The target was 60S ribosomal protein L22 from the TACK group.

Target sequence: MTELKVDISELKSEGEDLIKELVEFLKEKTNAEIDRATDAVIVKSEESAVPKKHLKVLLKKFLHKTELKDYFRVIGGKEDSLVVKERKLAEE

Starting nanobody, numbered sequentially along the chain: DVQLVESGGGLVQPGGSLRLSCAASGDAAEAGLMGWYRQAPGKQRELVATIRRSGNTDYADSVKGRFTISRDNAKNTVYLQMNSLRPEDTAVYYCNALRWRAGFGIVDYWGQGTLVTVSS

Here is the predicted structure of the unmutated complex.
Amino acid sequence: MTELKVDISELKSEGEDLIKELVEFLKEKTNAEIDRATDAVIVKSEESAVPKKHLKVLLKKFLHKTELKDYFRVIGGKEDSLVVKERKLAEE
Amino acid sequence: DVQLVESGGGLVQPGGSLRLSCAASGDAAEAGLMGWYRQAPGKQRELVATIRRSGNTDYADSVKGRFTISRDNAKNTVYLQMNSLRPEDTAVYYCNALRWRAGFGIVDYWGQGTLVTVSS
């Protein structure tokens, strides 16, 4: 059993309905056990079933589907984690 | 119905200060992103500053160091403290809120605008 952590501490400010949609999206796409913590979504899978790189692609697809890609981006965190991070908007 | 109400505009001398307020209600109060835009006569509306519900802020280069945006999430109110005002800051200032809604995607809300005039 491996665990990948998605830090949603910034994304959740868009509301709980969005986080619920993220959880359902990941369940559909990965067939993994998905747990919600206060500031994270935890993807639990059998060995090698959900690689970190694949999860990053799925998170980017989710942001595109929900029209949020211009407002958030996905970056790598600590080992075995990803962060959905707010974009800076007042740039040229 | 109006979901964003601006206040605090007025006439001020160069070098002066003003504080704008934007009170959000209804769906706009649920926005994760709020900000101020401004439009001078004959010009396009431009971004001034934004603030997220997280507290993260961004500023246009032209106002950085002079303007401060802040947010009181309990009151659903966003403020723009404008210091060291210049004649080129003269514009109508609009409050904006962006909310993501299930089934609708991103929904924009705009206030009516409040006039700021910086003149001798």
């Amino acid at each position: 059993m491996t665990e990948l952590k998605v830090d949603i501490s910034e994304l959740k400010s868009e509301g709980e309905d969005l986080i619920k949609e993220l959880v359902e999206f990941l369940k559909e796409k990965t067939n993994a056990e998905i747990d919600r913590a206060t500031d994270a979504v935890i993807v639990k899978s059998e060995e090698s079933a959900v690689p970190k790189k694949h999860l990053k692609v799925l998170l980017k697809k989710f942001l595109h589907k929900t029209e949020l890609k211009d407002y958030f981006r996905v970056i790598g965190g600590k080992e075995d984690s990803l962060v959905v991070k707010e974009r800076k908007l007042a740039e040229e | 119905d109006v979901q964003l109400v601006e206040s605090g505009g007025g006439l001020v001398q160069p070098g002066g200060s003003l504080r704008l307020s934007c009170a959000a209600s209804g769906d706009a109060a649920e926005a994760g992103l709020m900000g101020w835009y401004r439009q001078a006569p004959g010009k396009q509306r431009e971004l001034v500053a934004t603030i997220r519900r997280s507290g993260n802020t961004d500023y246009a280069d032209s106002v950085k160091g002079r303007f401060t945006i802040s947010r009181d999430n309990a009151k659903n109110t966003v403020y723009l403290q404008m210091n060291s005002l210049r004649p080129e800051d003269t514009a109508v200032y609009y409050c904006n809120a962006l909310r993501w809604r299930a089934g609708f995607g991103i929904v924009d809300y705009w206030g009516q605008g409040t006039l700021v005039t910086v003149s001798s």

All structures and binding effects were computed rather than measured, and may be mistaken.

## Aspartate at 54

The first mutant carried aspartate in place of Ser54, a CDR2 residue that hydrogen-bonded to the target's Glu86. It was predicted to bind far worse and was dropped. No reliable pose emerged, plausibly because a hydrogen-bond donor had become a negative charge facing another.

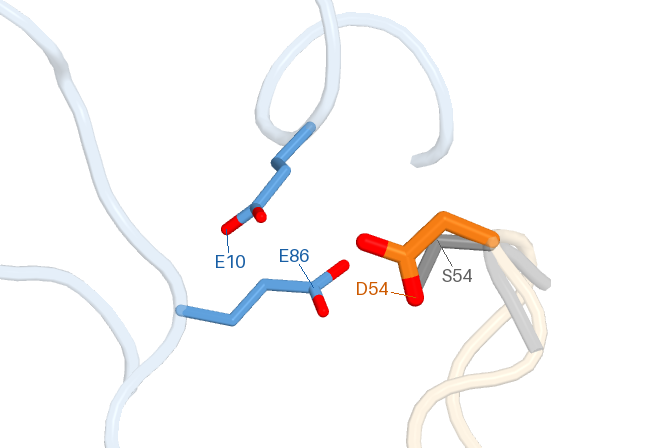
Aspartate (orange) in place of Ser54 (gray), overlaid on the earlier pose, with target Glu10 and Glu86 (blue). Only one of the repeated predictions is pictured each time, with dashes for its possible hydrogen bonds; the text goes by what most predictions agree on, which may be fewer bonds.

## Arginine at 56

Arginine was put in place of Asn56, another CDR2 hydrogen-bond partner of target Glu86. Predicted engagement waned sharply, and the starting sequence was retained. The complex could not be modelled with confidence. Although arginine complements glutamate in charge, it may have been too long here, or repelled by the target's Lys88.

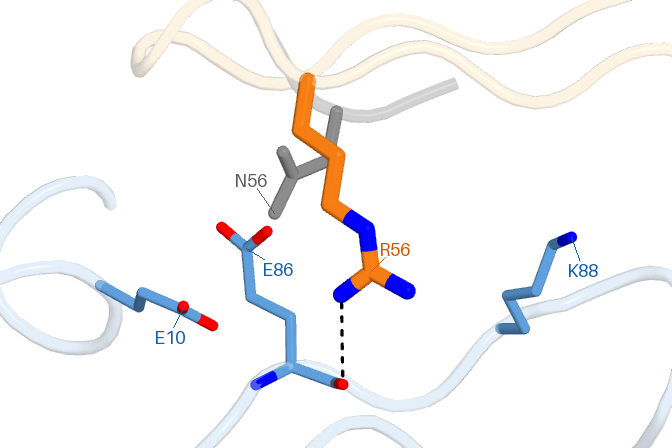
Arginine in place of Asn56, with target Glu10, Glu86 and Lys88.

## Lysine at 98

In CDR3, lysine was introduced in place of Leu98, which rested against target Tyr71. The edit boosted predicted binding, and this mutant became the parent sequence. Lys98 still lay against the ring, while the binder's Ile106 lost its backbone hydrogen bond and packing with target Glu67. These contacts did not explain the gain, although a positive charge may have suited this glutamate-rich surface.

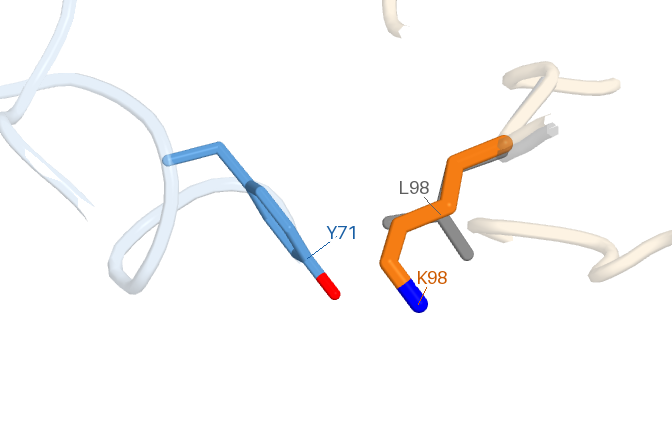
Lysine in place of Leu98, with target Tyr71.

## Tryptophan at 59

The next mutant had tryptophan in place of Tyr59, a CDR2 residue that only grazed target Ala90. It was modelled as binding more loosely than the parent sequence and was set aside. Trp59 made no lasting target contact, and the binder's Arg52 gained a salt bridge to target Glu86, leaving the loss without an evident cause.

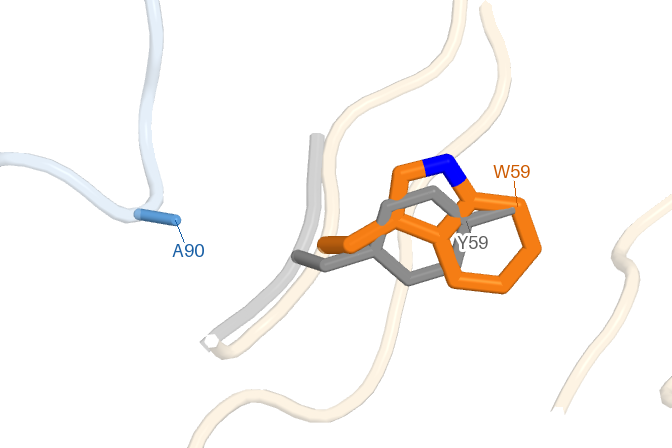
Tryptophan in place of Tyr59, with target Ala90.

## Aspartate at 54 with Lys98

Aspartate in place of Ser54 was tested again, now alongside Lys98, removing the hydroxyl that bonded to target Glu86. The mutant was predicted to lose much of its affinity and was discarded. Again no dependable pose was found, consistent with repulsion between carboxylates.

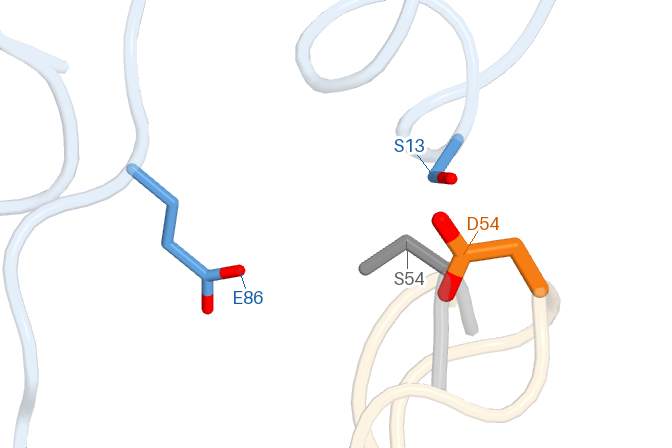
Aspartate in place of Ser54, with target Ser13 and Glu86.

## Phenylalanine at 33

In CDR1, phenylalanine was put in place of Leu33, which nestled against target Tyr71 and Leu89. Judged against the parent sequence, the computed hold was far looser, and leucine stayed. The ring merely brushed target Glu14 and Leu89, suggesting that it could not reproduce the fit of the branched side chain.

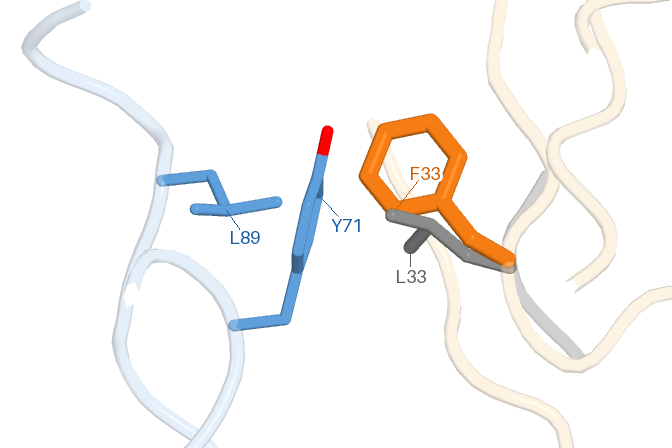
Phenylalanine in place of Leu33, with target Tyr71 and Leu89.

## Lysine at 33

Lysine in place of Leu33 altered the same contact with target Tyr71 and Leu89. This mutant was rejected, with much weaker binding predicted. The pose shifted, and both Lys33 and Arg52 formed salt bridges to target Glu86. Framework Leu47 left target Leu89 and Ala90, and Arg52 lost its bond to the target's Tyr71 backbone. The new ion pairs apparently could not repay these losses.

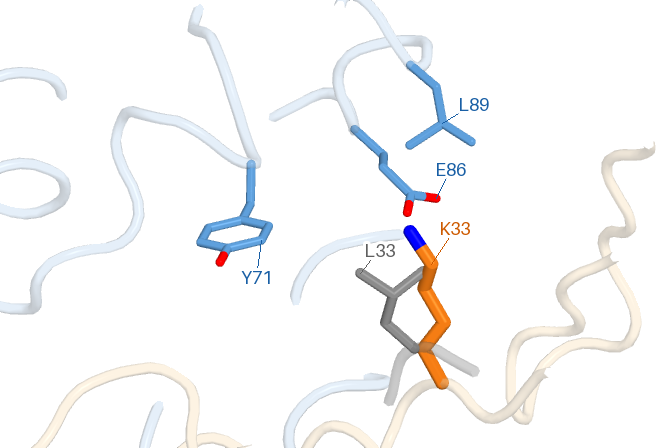
Lysine in place of Leu33, with target Tyr71, Glu86 and Leu89.

## Lysine at 32

Lysine was introduced in place of Gly32, a CDR1 residue in marginal contact with target Ser13 and Glu14. Modelled engagement fell steeply, and glycine was retained. No convincing complex resulted; the loop may have lacked room for a long side chain, or needed glycine's backbone freedom.

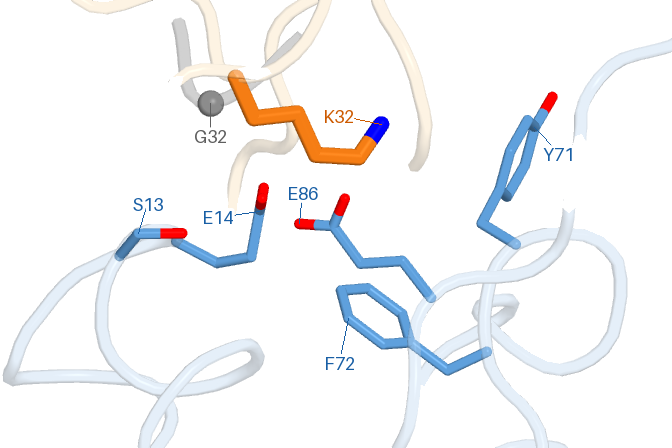
Lysine in place of Gly32, with target Ser13, Glu14, Tyr71, Phe72 and Glu86.

## Isoleucine at 105

This mutant carried isoleucine in place of Gly105, which skimmed target Thr66 and Glu67 from CDR3. The edit greatly reduced predicted binding and was not kept. The binder could not be placed reliably, perhaps because a bulky, β-branched residue distorted the loop.

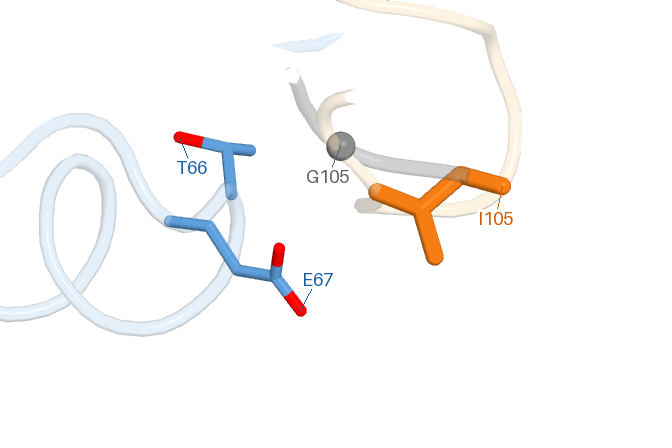
Isoleucine in place of Gly105, with target Thr66 and Glu67.

## Lysine at 52

Lysine was put in place of Arg52, a CDR2 residue that lay against target Glu86 and hydrogen-bonded to the target backbone at Tyr71 and Arg87. The mutant was computed to bind far more loosely, so arginine remained. Its pose was uncertain. Since charge was conserved, the likely loss was the guanidinium group's ability to bridge two backbone sites.

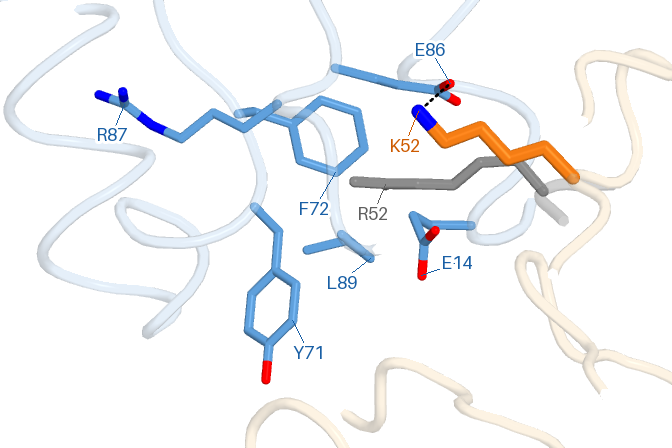
Lysine in place of Arg52, with target residues including Tyr71, Glu86 and Arg87.

## Tryptophan at 33

Tryptophan was tested in place of Leu33, the CDR1 partner of target Tyr71 and Leu89. The mutant was expected to lose affinity and was not adopted. Trp33 kept both partners and also reached target Glu14, Phe72 and Glu86. Elsewhere, the binder's Trp100 gained contact with target Glu14, and Arg52 a salt bridge to Glu86. However, hydrogen bonds to the target were lost from Arg52 to the Tyr71 backbone, Ser54 to Glu86, and Asp58 to the Leu89 backbone. Broader packing seemingly came at the expense of polar fit.

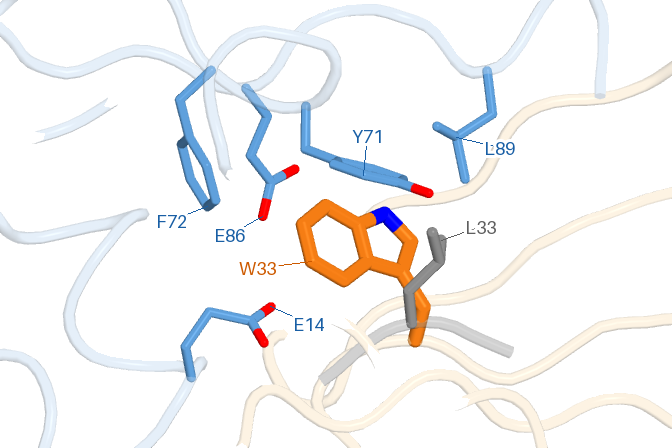
Tryptophan in place of Leu33, with target Glu14, Tyr71, Phe72, Glu86 and Leu89.

## Serine at 102

In CDR3, serine was introduced in place of Ala102, which scarcely reached target Glu21. The predicted hold was firmer, and this mutant, carrying Lys98 and Ser102, became the parent sequence. The new hydroxyl hydrogen-bonded to Glu21, which probably accounted for the gain while adding little bulk.

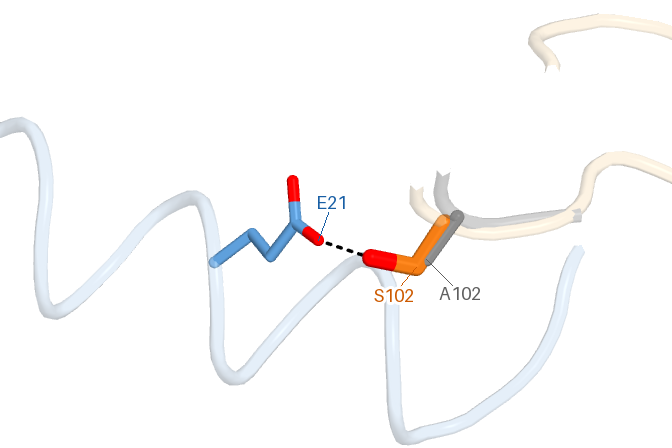
Serine in place of Ala102, with target Glu21.

## Glutamate at 58

Glutamate was put in place of Asp58 in CDR2, which touched target Lys88 and Ala90 and hydrogen-bonded to the backbone of Leu89 and Ala90. The mutant was predicted to bind worse and was dropped. Glu58 preserved those contacts and added packing against Leu89, but the binder's Arg52 exchanged its bond to the target's Tyr71 backbone for a salt bridge to Glu86. The extra methylene may have nudged CDR2 out of position.

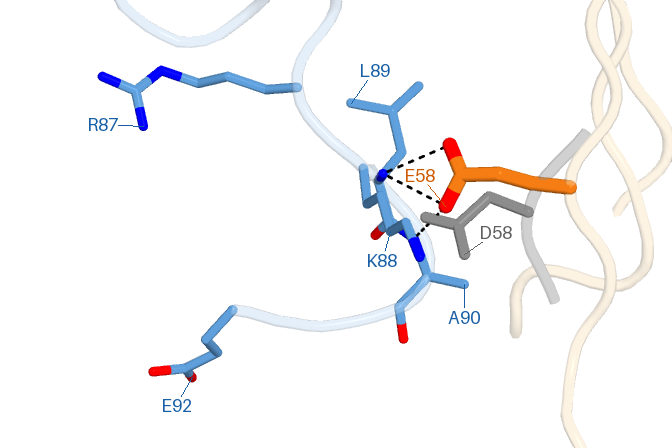
Glutamate in place of Asp58, with target residues including Lys88, Leu89 and Ala90.

## Aspartate at 54 with Lys98 and Ser102

Aspartate in place of Ser54, the partner of target Glu86, was examined in the new parent sequence. Computed engagement weakened greatly, and serine stayed. Asp54 lay against target Ser13 instead, the binder's Leu33 lost target Tyr71, and Arg52 traded both bonds to the target backbone for a salt bridge to Glu86. Charge repulsion again offered the likeliest explanation.

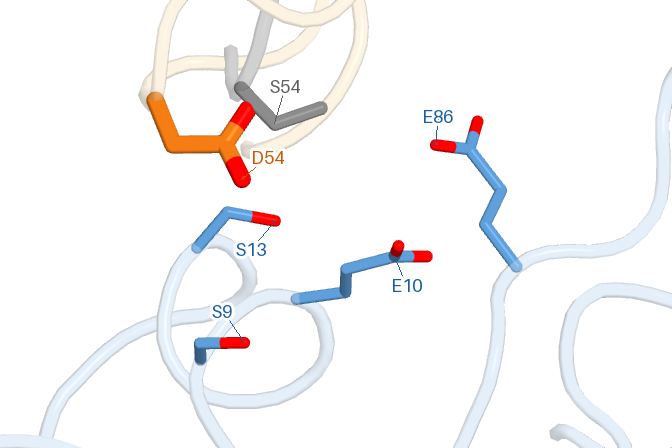
Aspartate in place of Ser54, with target Ser9, Glu10, Ser13 and Glu86.

## Threonine at 102

The next mutant had threonine in place of Ser102, which hydrogen-bonded to target Glu21. The edit reduced modelled binding and was discarded. Thr102 made only glancing contact with target Asp17 and Glu21, suggesting that its methyl group kept the hydroxyl from a bonding orientation.

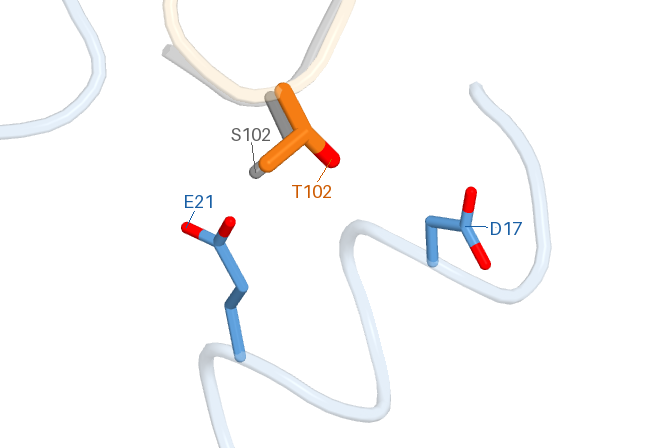
Threonine in place of Ser102, with target Asp17 and Glu21.

## Threonine at 106

Threonine was put in place of Ile106, a CDR3 residue seated against target Leu68 and Tyr71. Binding was predicted to be much looser, and isoleucine was retained. Thr106 only grazed those residues and Glu67, probably being too small and polar to cover the hydrophobic patch.

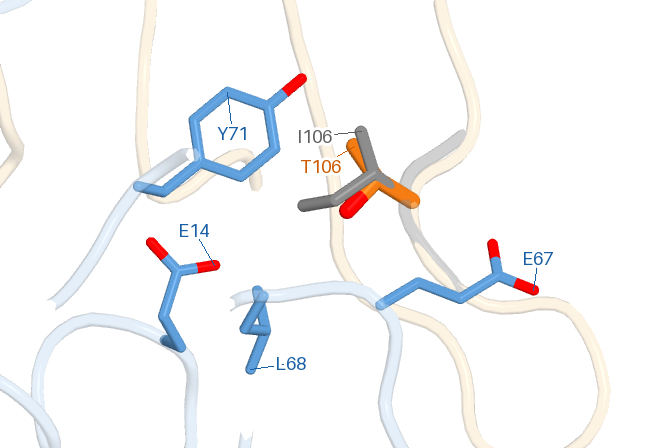
Threonine in place of Ile106, with target Glu14, Glu67, Leu68 and Tyr71.

## Tryptophan at 98

Tryptophan was introduced in place of Lys98, which lay against target Tyr71. A large loss of affinity was predicted, and the parent sequence stood. No trustworthy pose was obtained; the rigid indole may have overfilled a space that accommodated leucine and lysine.

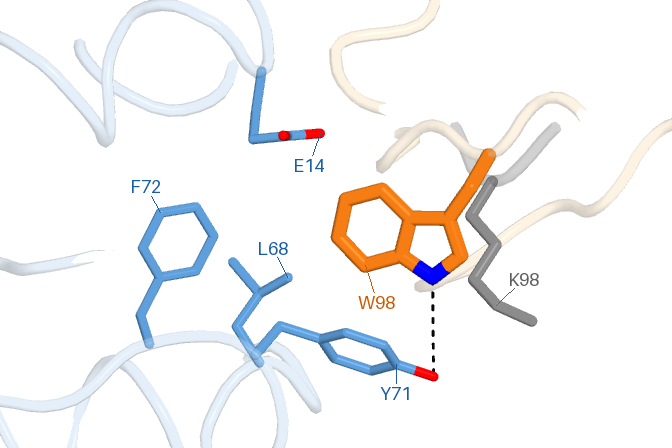
Tryptophan in place of Lys98, with target Glu14, Leu68, Tyr71 and Phe72.

## The resulting design

The best design combined lysine in place of Leu98 with serine in place of Ala102. It was predicted to bind far better than the starting nanobody, through a confidently modelled interface.

Final sequence: DVQLVESGGGLVQPGGSLRLSCAASGDAAEAGLMGWYRQAPGKQRELVATIRRSGNTDYADSVKGRFTISRDNAKNTVYLQMNSLRPEDTAVYYCNAKRWRSGFGIVDYWGQGTLVTVSS

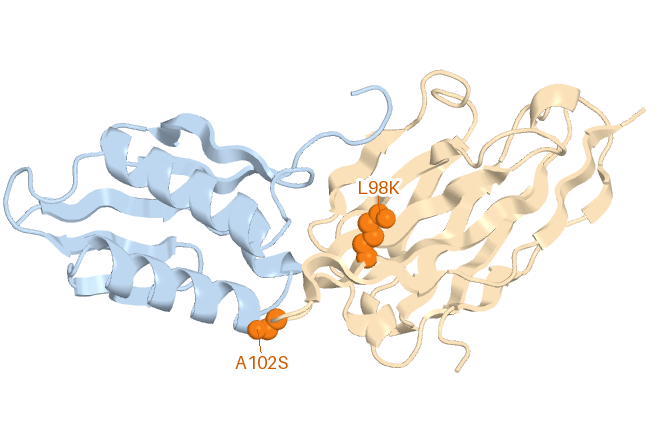
The final complex, with the target pale blue, the binder pale orange, and Lys98 and Ser102 as orange spheres.

The predictions favored aliphatic packing around the target's Tyr71, supplied by the binder's Leu33, Ile106 and the flexible chain of Lys98. In CDR2 they favored precise hydrogen bonding: Arg52 and the short Asp58 to the target backbone, and neutral Ser54 and Asn56 to target Glu86. A small hydroxyl-bearing residue, serine, served best at 102 opposite target Glu21. Three contacting binder residues were never varied: Trp100 against the target's helices, Arg53 at its Ser13, and Leu47 at its Leu89 and Ala90.

The predictions disfavored aspartate at 54, bulky replacements for Gly32 and Gly105, and the aromatic residues tried at 33 and 98, as well as even conservative exchanges at 52, 58 and 102. New salt bridges to target Glu86 appeared only in mutants predicted to bind worse, so the models favored preserving close packing and backbone hydrogen bonds over adding ion pairs there.